Edits to a minibinder against a putative zinc- or iron-chelating protein

The target was a putative zinc- or iron-chelating domain-containing protein from Marinilabiliaceae.

Target sequence: MKEHIKKVTKHVLDNQSAIDSALKMFPSCCKIGCAYCCIQPIEIVNIEELLISEFIRSKMSKENYAKVRLNIANWAEYFNDNYDDTGLMEVVNREFRELIDKDRIACPFLIENKCSIYPVRPLACRAHIMFDSPDLCRMDGLREAPPEVKNLRNFVFTNLTSIRDTTLRYLPVELELPRIFKPHRIRKLS

Starting binder sequence: MFTKDQRKKLLYVIMEVMEELFEQFVKYFPDDDDDDGDGDDFRRRLSRMWRIAEQKLKELIKLL

The two are predicted to dock like this:
Amino acid sequence: MKEHIKKVTKHVLDNQSAIDSALKMFPSCCKIGCAYCCIQPIEIVNIEELLISEFIRSKMSKENYAKVRLNIANWAEYFNDNYDDTGLMEVVNREFRELIDKDRIACPFLIENKCSIYPVRPLACRAHIMFDSPDLCRMDGLREAPPEVKNLRNFVFTNLTSIRDTTLRYLPVELELPRIFKPHRIRKLS
Amino acid sequence: MFTKDQRKKLLYVIMEVMEELFEQFVKYFPDDDDDDGDGDDFRRRLSRMWRIAEQKLKELIKLL
Repeated sequence: MKEHIKKVTKHVLDNQSAIDSALKMFPSCCKIGCAYCCIQPIEIVNIEELLISEFIRSKMSKENYAKVRLNIANWAEYFNDNYDDTGLMEVVNREFRELIDKDRIACPFLIENKCSIYPVRPLACRAHIMFDSPDLCRMDGLREAPPEVKNLRNFVFTNLTSIRDTTLRYLPVELELPRIFKPHRIRKLS
Repeated sequence: MFTKDQRKKLLYVIMEVMEELFEQFVKYFPDDDDDDGDGDDFRRRLSRMWRIAEQKLKELIKLL
């Protein structure tokens, strides 16, 4: 069990690094401070929870921690009030994504237009790279990455979720962060 | 603005990265028969997923 988790964690880190290294070779419009796509729920693998939790514990400022804690509570409340649980939880449906965009419900880690967990940002965020104008992201926050980048993302996620005890989760849902608020009502995720 | 040549280079870099990541994946998680007894099925699924992803990239290359 413990040895298995170490192997999966190493593999996740290697995938994160490989994606970044490959995509940084090309000129993109994406840079820190651009957050138009940070208005949508983000799929992560459960191992990424451990990476994010450790970063929050060891690196995040008290000020950002307080803001993230409030943002997660608000996000969880919004999710519980608006998500129809008749569908599969591992797939956040298009209708909910459109509600988030309409209501401008940003990722809880977005603080003053910057990702507060940028060094440990998930695979999905690393693989969401655009090579044209950020204005297109401003006009459509739900637009997809180019097909070749999306294919890389899907390949990585498919491989990772085929590994024993590796599952998809939604950021910030079910993070084992030092429970930033009382246990939230998102019980239908499993 | 992303040129046609830059996009083609991106496709080949992505294919190379996917191939490298797949080889690492197989190395880290070899066909181990004492997990739950279906190690052959696991490896076959991985090989199929790789072939599907590779085929999608080859199709994108033809469109360029």

All structures and effects described here were computed, and none was measured.

1. Val13Leu, Phe29Tyr and Ala53Leu were made in the starting binder, the first parent. Predicted binding was much weaker. In the parent, Val13 lay against target Ala22, Met25 and Phe26, loop residue Phe29 against target Lys7, Val8, His11 and Ile163, and Ala53 against target Phe155, with a backbone hydrogen bond to Asn151. The mutant could not be placed reliably on the target, so no single edit could be blamed. All three were dropped.

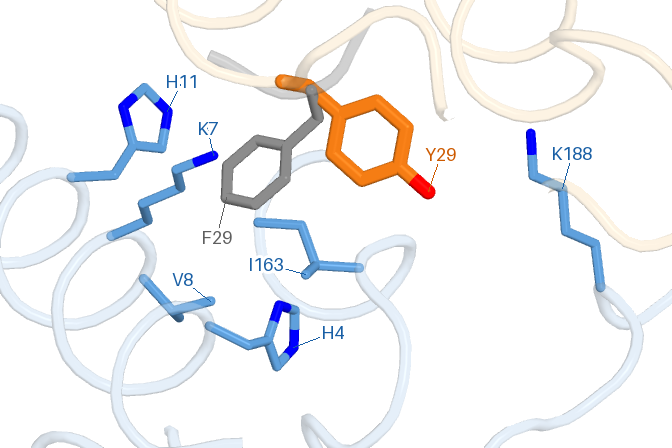
Binder edit Phe29Tyr, with the old side chain in gray, the new in orange, and target residues including Lys7, Val8, His11 and Ile163 in blue. Throughout, dashed lines are the polar contacts of just the one model drawn; the description keeps to bonds found in a majority of the models.

2. Val17His, Phe29Thr and Ala53Leu together were predicted to be severely damaging. Binder Val17 had only grazed target Ala18, Ala22 and Leu152. No dependable complex emerged, leaving the new contacts unknown. Threonine offers far less hydrophobic surface than phenylalanine, but Ala53Leu, shared with mutant 1, was also a suspect. The parent was kept.

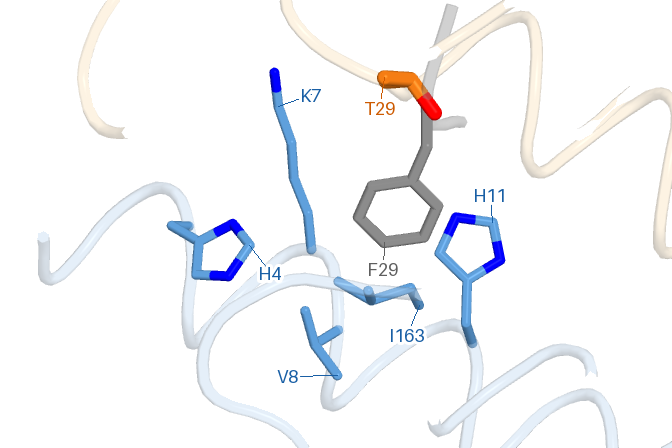
Binder edit Phe29Thr with target Lys7, Val8, His11 and Ile163.

3. With Ile14Leu and Phe29Glu, predicted affinity decreased sharply. Ile14, in the binder's first helix, had rested on target Glu148, Val149 and Leu152. The mutant's position on the target was again uncertain, and the parent stayed. Mutants 1 to 3 had all replaced Phe29, suggesting a need for its nonpolar ring beside target Val8 and Ile163, although it was never changed alone.

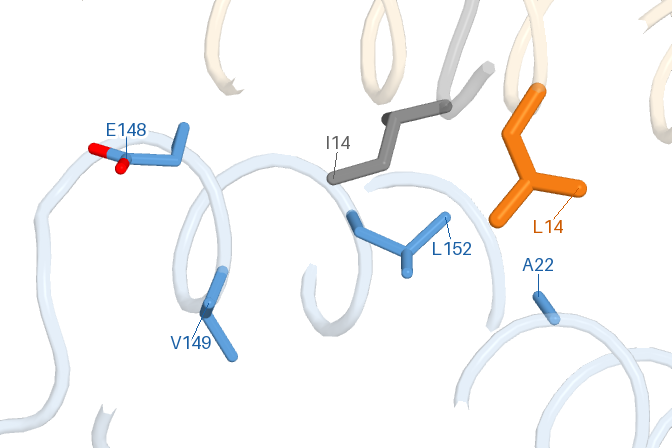
Binder edit Ile14Leu with target Glu148, Val149 and Leu152.

4. Met18Gln was predicted to strengthen binding greatly. In the first helix, methionine had touched target Leu152 and Phe155. Glutamine kept the Phe155 contact and hydrogen-bonded to target Asn151. Binder Gln6 also reached target Pro27, while binder Ile14, Phe22 and Ala53 each lost a contact. An amide plausibly suited this partly polar site, but the new bond may not explain so large a gain. This mutant became the parent.

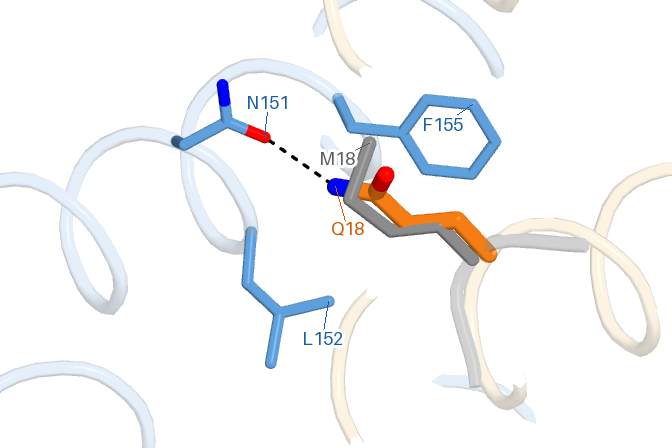
Binder edit Met18Gln with target Asn151, Leu152 and Phe155.

5. Tyr28Leu was predicted to be deleterious and was not kept. At the end of the first helix, leucine preserved the backbone hydrogen bond to target Lys7 and the packing against Lys10 and His11, but lost tyrosine's hydrogen bond to Lys10. A purely nonpolar side chain was probably a poor match for these polar neighbours.

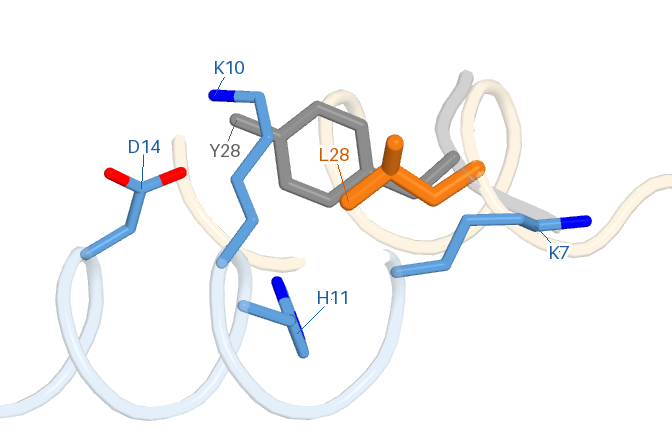
Binder edit Tyr28Leu with target Lys7, Lys10, His11 and Asp14.

6. Phe2Trp decreased predicted affinity. In the binder's N-terminal loop, phenylalanine had touched target Phe26, Pro27 and Phe131. Tryptophan kept both aromatic partners but lost Pro27, as did binder Gln6. The larger ring may have fitted this hydrophobic patch less well, and new contacts from binder Gln18 and Ala53 did not make up the difference. The parent was unchanged.

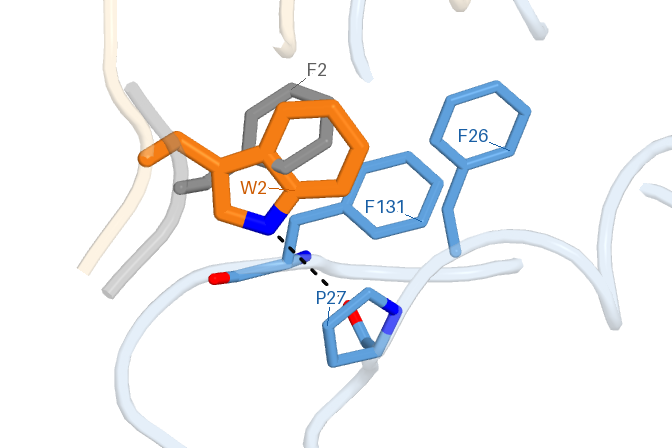
Binder edit Phe2Trp with target Phe26, Pro27 and Phe131.

7. For Phe2Leu with Ala53His, predicted binding was stronger. Leu2 gave up target Phe26 but held Pro27 and Phe131, and binder Met1 formed a backbone-to-backbone hydrogen bond with Phe131. In the second helix, His53 retained alanine's backbone bond to target Asn151, packed against Asn151, Asn154 and Phe155, and hydrogen-bonded to the Phe155 backbone. A polar ring seemed well matched to these amide and aromatic neighbours, though neither edit was tested alone. Both were carried forward.

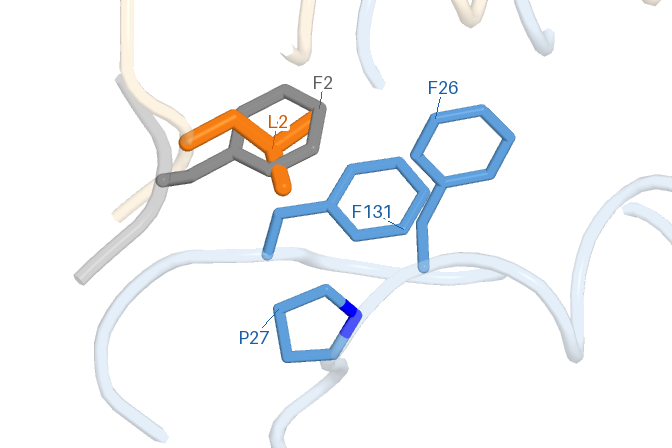
Binder edit Phe2Leu with target Phe26, Pro27 and Phe131.

8. Leu11Tyr and Asp32Glu were predicted to weaken binding greatly. Leu11, in the first helix, had packed against target Glu148, which tyrosine hardly reached. In the loop, Asp32 had no stable partner, and glutamate only brushed target Ile163 and Arg164. Binder Tyr28 also lost hold of target Lys10, and binder His53 traded its bond to the Phe155 backbone for one to Asn151. Poorer packing at position 11 was a possible cause, but the edits were not separated. Neither was retained.

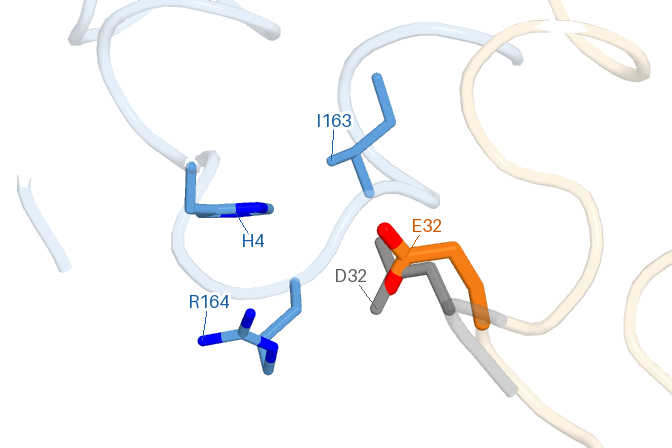
Binder edit Asp32Glu with target His4, Ile163 and Arg164.

9. Tyr28Glu was predicted to be neutral. In this parent, tyrosine hydrogen-bonded to target Lys10 and Asp14 and lay against Lys10 and His11. Glutamate instead hydrogen-bonded to His11 and, through its backbone, to Lys7, while bringing a like charge near Asp14. Taken with mutant 5, this suggested that a hydrogen-bonding side chain mattered more here than a ring. Tyr28 stayed.

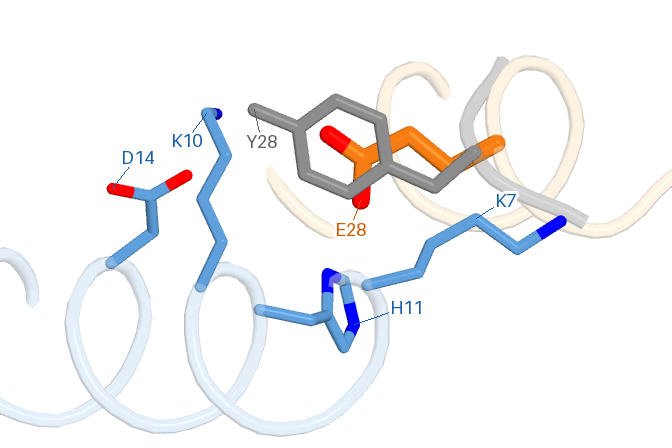
Binder edit Tyr28Glu with target Lys7, Lys10, His11 and Asp14.

10. Phe25Ile, Met49Asn and Leu60Met were jointly predicted to be beneficial. Ile25, in the first helix, kept phenylalanine's contacts with target His11, Asn159 and Ile163 but lost Leu160. In the second helix, Asn49 still touched target Thr158 and added hydrogen bonds to Asn159 and the Phe155 backbone. Met60 lay against target Pro147 and Glu148, as leucine had. The bonds from Asn49 were a plausible but unisolated source of the gain. All three edits entered the parent.

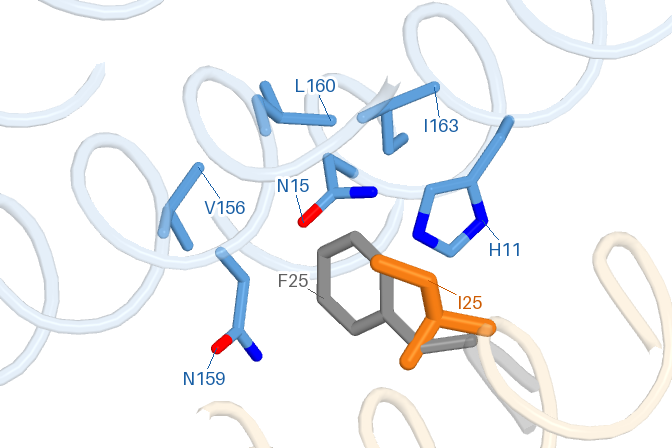
Binder edit Phe25Ile with target His11, Asn159, Leu160 and Ile163.

11. Leu21Ile left predicted affinity essentially unchanged. In the first helix, isoleucine kept leucine's contacts with target Asn15 and Phe155 but lost Ala18, while binder Gln24 gained hydrogen bonds to target His11 and Asp14. The site apparently accepted either aliphatic shape. The edit was not adopted.

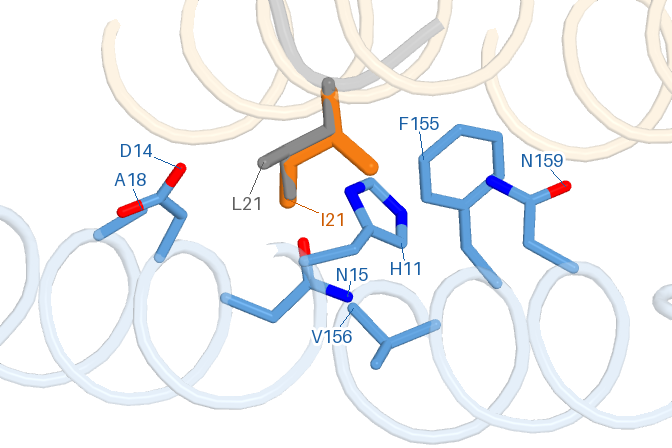
Binder edit Leu21Ile with target Asn15, Ala18 and Phe155.

12. Arg7Lys with Gln18Leu was predicted to be tolerated, with no clear gain, and the parent stood. Lys7, in the binder's first helix, lost arginine's salt bridge to target Glu148. Leu18 stayed against target Phe155 but lost the hydrogen bond to Asn151. New packing by binder Asn49, Lys56 and Leu57 may have compensated. The Gln18 bond was thus apparently dispensable in this parent, leaving the large gain in mutant 4 incompletely explained.

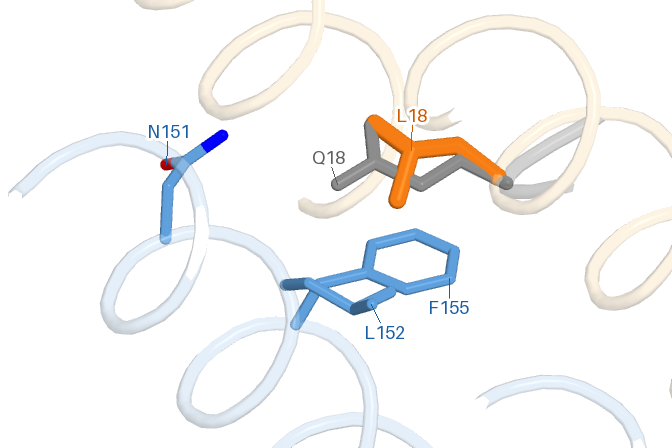
Binder edit Gln18Leu with target Asn151, Leu152 and Phe155.

13. Ile14Phe made little difference to predicted binding. The ring kept isoleucine's contacts with target Glu148 and Leu152 and added Ala22, Leu23 and Val149. However, binder Val13 lost target Ala22, and binder His53 lost its bond to the Phe155 backbone. There seemed to be room for a larger hydrophobic group, without net benefit. Ile14 was retained.

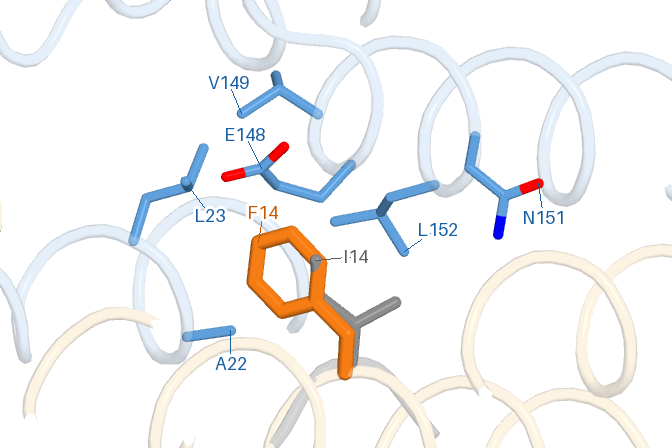
Binder edit Ile14Phe with target Ala22, Leu23, Glu148, Val149 and Leu152.

14. Arg7Tyr and Met60Asp were predicted to be neutral together. Binder Tyr7 packed against target Glu148 in place of the salt bridge, and Asp60 lost methionine's contacts with target Pro147 and Glu148. Binder Gln6 and Leu57 picked up target Pro27 and Glu148, respectively. Neither original side chain appeared essential, but the parent was kept.

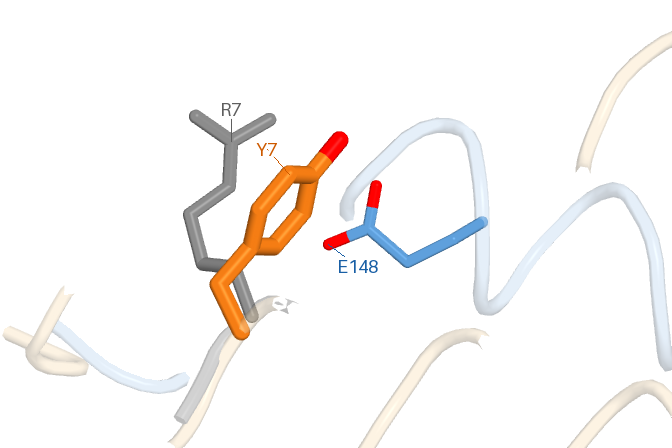
Binder edit Arg7Tyr with target Glu148.

15. With Arg7Lys, Lys9Gly and Met60Ala, predicted binding stayed about the same. Binder Lys7 only grazed target Glu148, Gly9 lost most of lysine's contact with target Phe26, and Ala60 had no lasting partner. Binder Gln6 and Leu57 gained the same contacts as in mutant 14. The three edited positions probably contributed little, and no edit was carried forward.

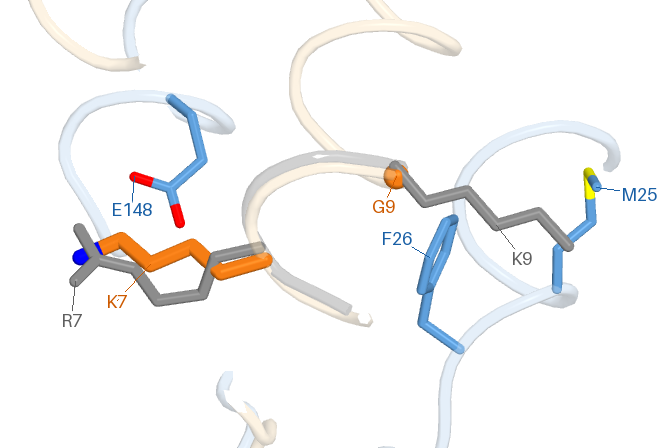
Binder edits Lys9Gly and Arg7Lys with target Met25, Phe26 and Glu148.

16. Leu21Tyr, Leu46Tyr and Leu57Ile were predicted to be strongly deleterious. Tyr21 lost target Ala18 but reached His11, Val156 and Asn159, hydrogen-bonding to His11 and the Leu160 backbone. In the second helix, Tyr46 added target Phe155 to leucine's Asn159 contact, and Ile57 still touched Asn151. Meanwhile, binder Ile25 lost target Asn159 and Ile163, and binder His53 lost Asn154. The tyrosines may have crowded out their neighbours, though the individual effects were unresolved. The edits were discarded.

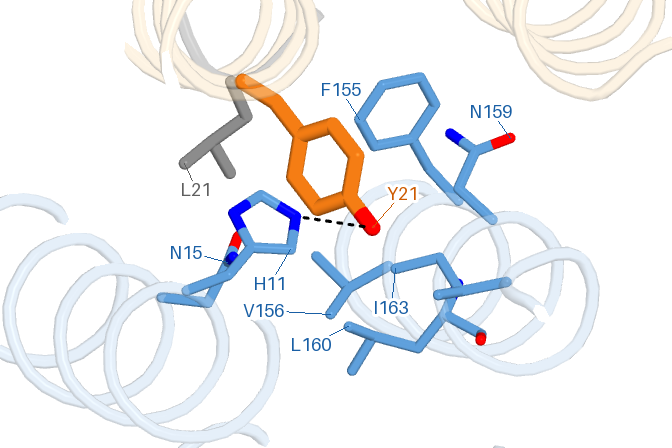
Binder edit Leu21Tyr with target His11, Asn15, Phe155, Asn159 and Leu160.

The best design was mutant 10, carrying Phe2Leu, Met18Gln, Phe25Ile, Met49Asn, Ala53His and Leu60Met. Its interface was modelled with confidence, and its predicted binding was much stronger than that of the starting binder.

Final binder sequence: MLTKDQRKKLLYVIMEVQEELFEQIVKYFPDDDDDDGDGDDFRRRLSRNWRIHEQKLKEMIKLL

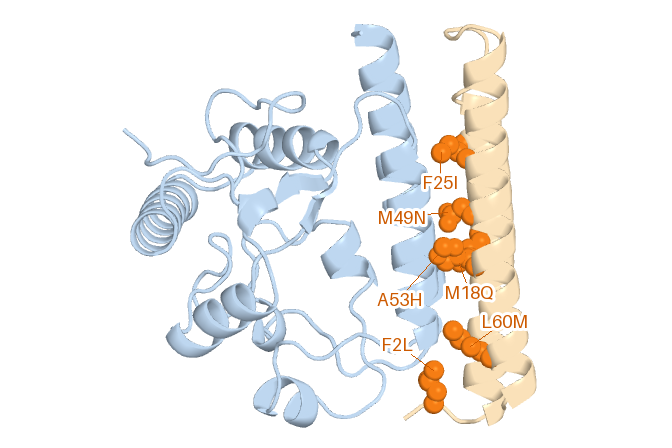
The final complex, with the target in pale blue, the binder in pale orange and side chains that differ from the start as orange spheres.

The predictions favored hydrophobic contacts along the binder's first helix and its flanking loops. Binder Leu2, Leu10 and Val13 covered the target patch around Phe26, Pro27 and Phe131, and Leu11 and Ile14 met target Glu148. Position 14 accepted isoleucine or phenylalanine, and position 21 leucine or isoleucine. Binder Ile25 and Phe29 lay against target His11 and Ile163.

Around target Asn151, Phe155 and Asn159, the favored designs had side chains that could both pack and hydrogen-bond: binder Gln18, Asn49 and His53. Only Gln18 was isolated as a gain, and leucine later substituted for it alongside another edit. Binder position 28 appeared to need a hydrogen-bonding group, while positions 7, 9 and 60 were permissive.

The predictions disfavored Phe2Trp and Tyr28Leu individually. With less certainty, because these edits came in combinations, they also argued against replacing Phe29, putting leucine at position 53, or putting tyrosine at 11, 21 or 46.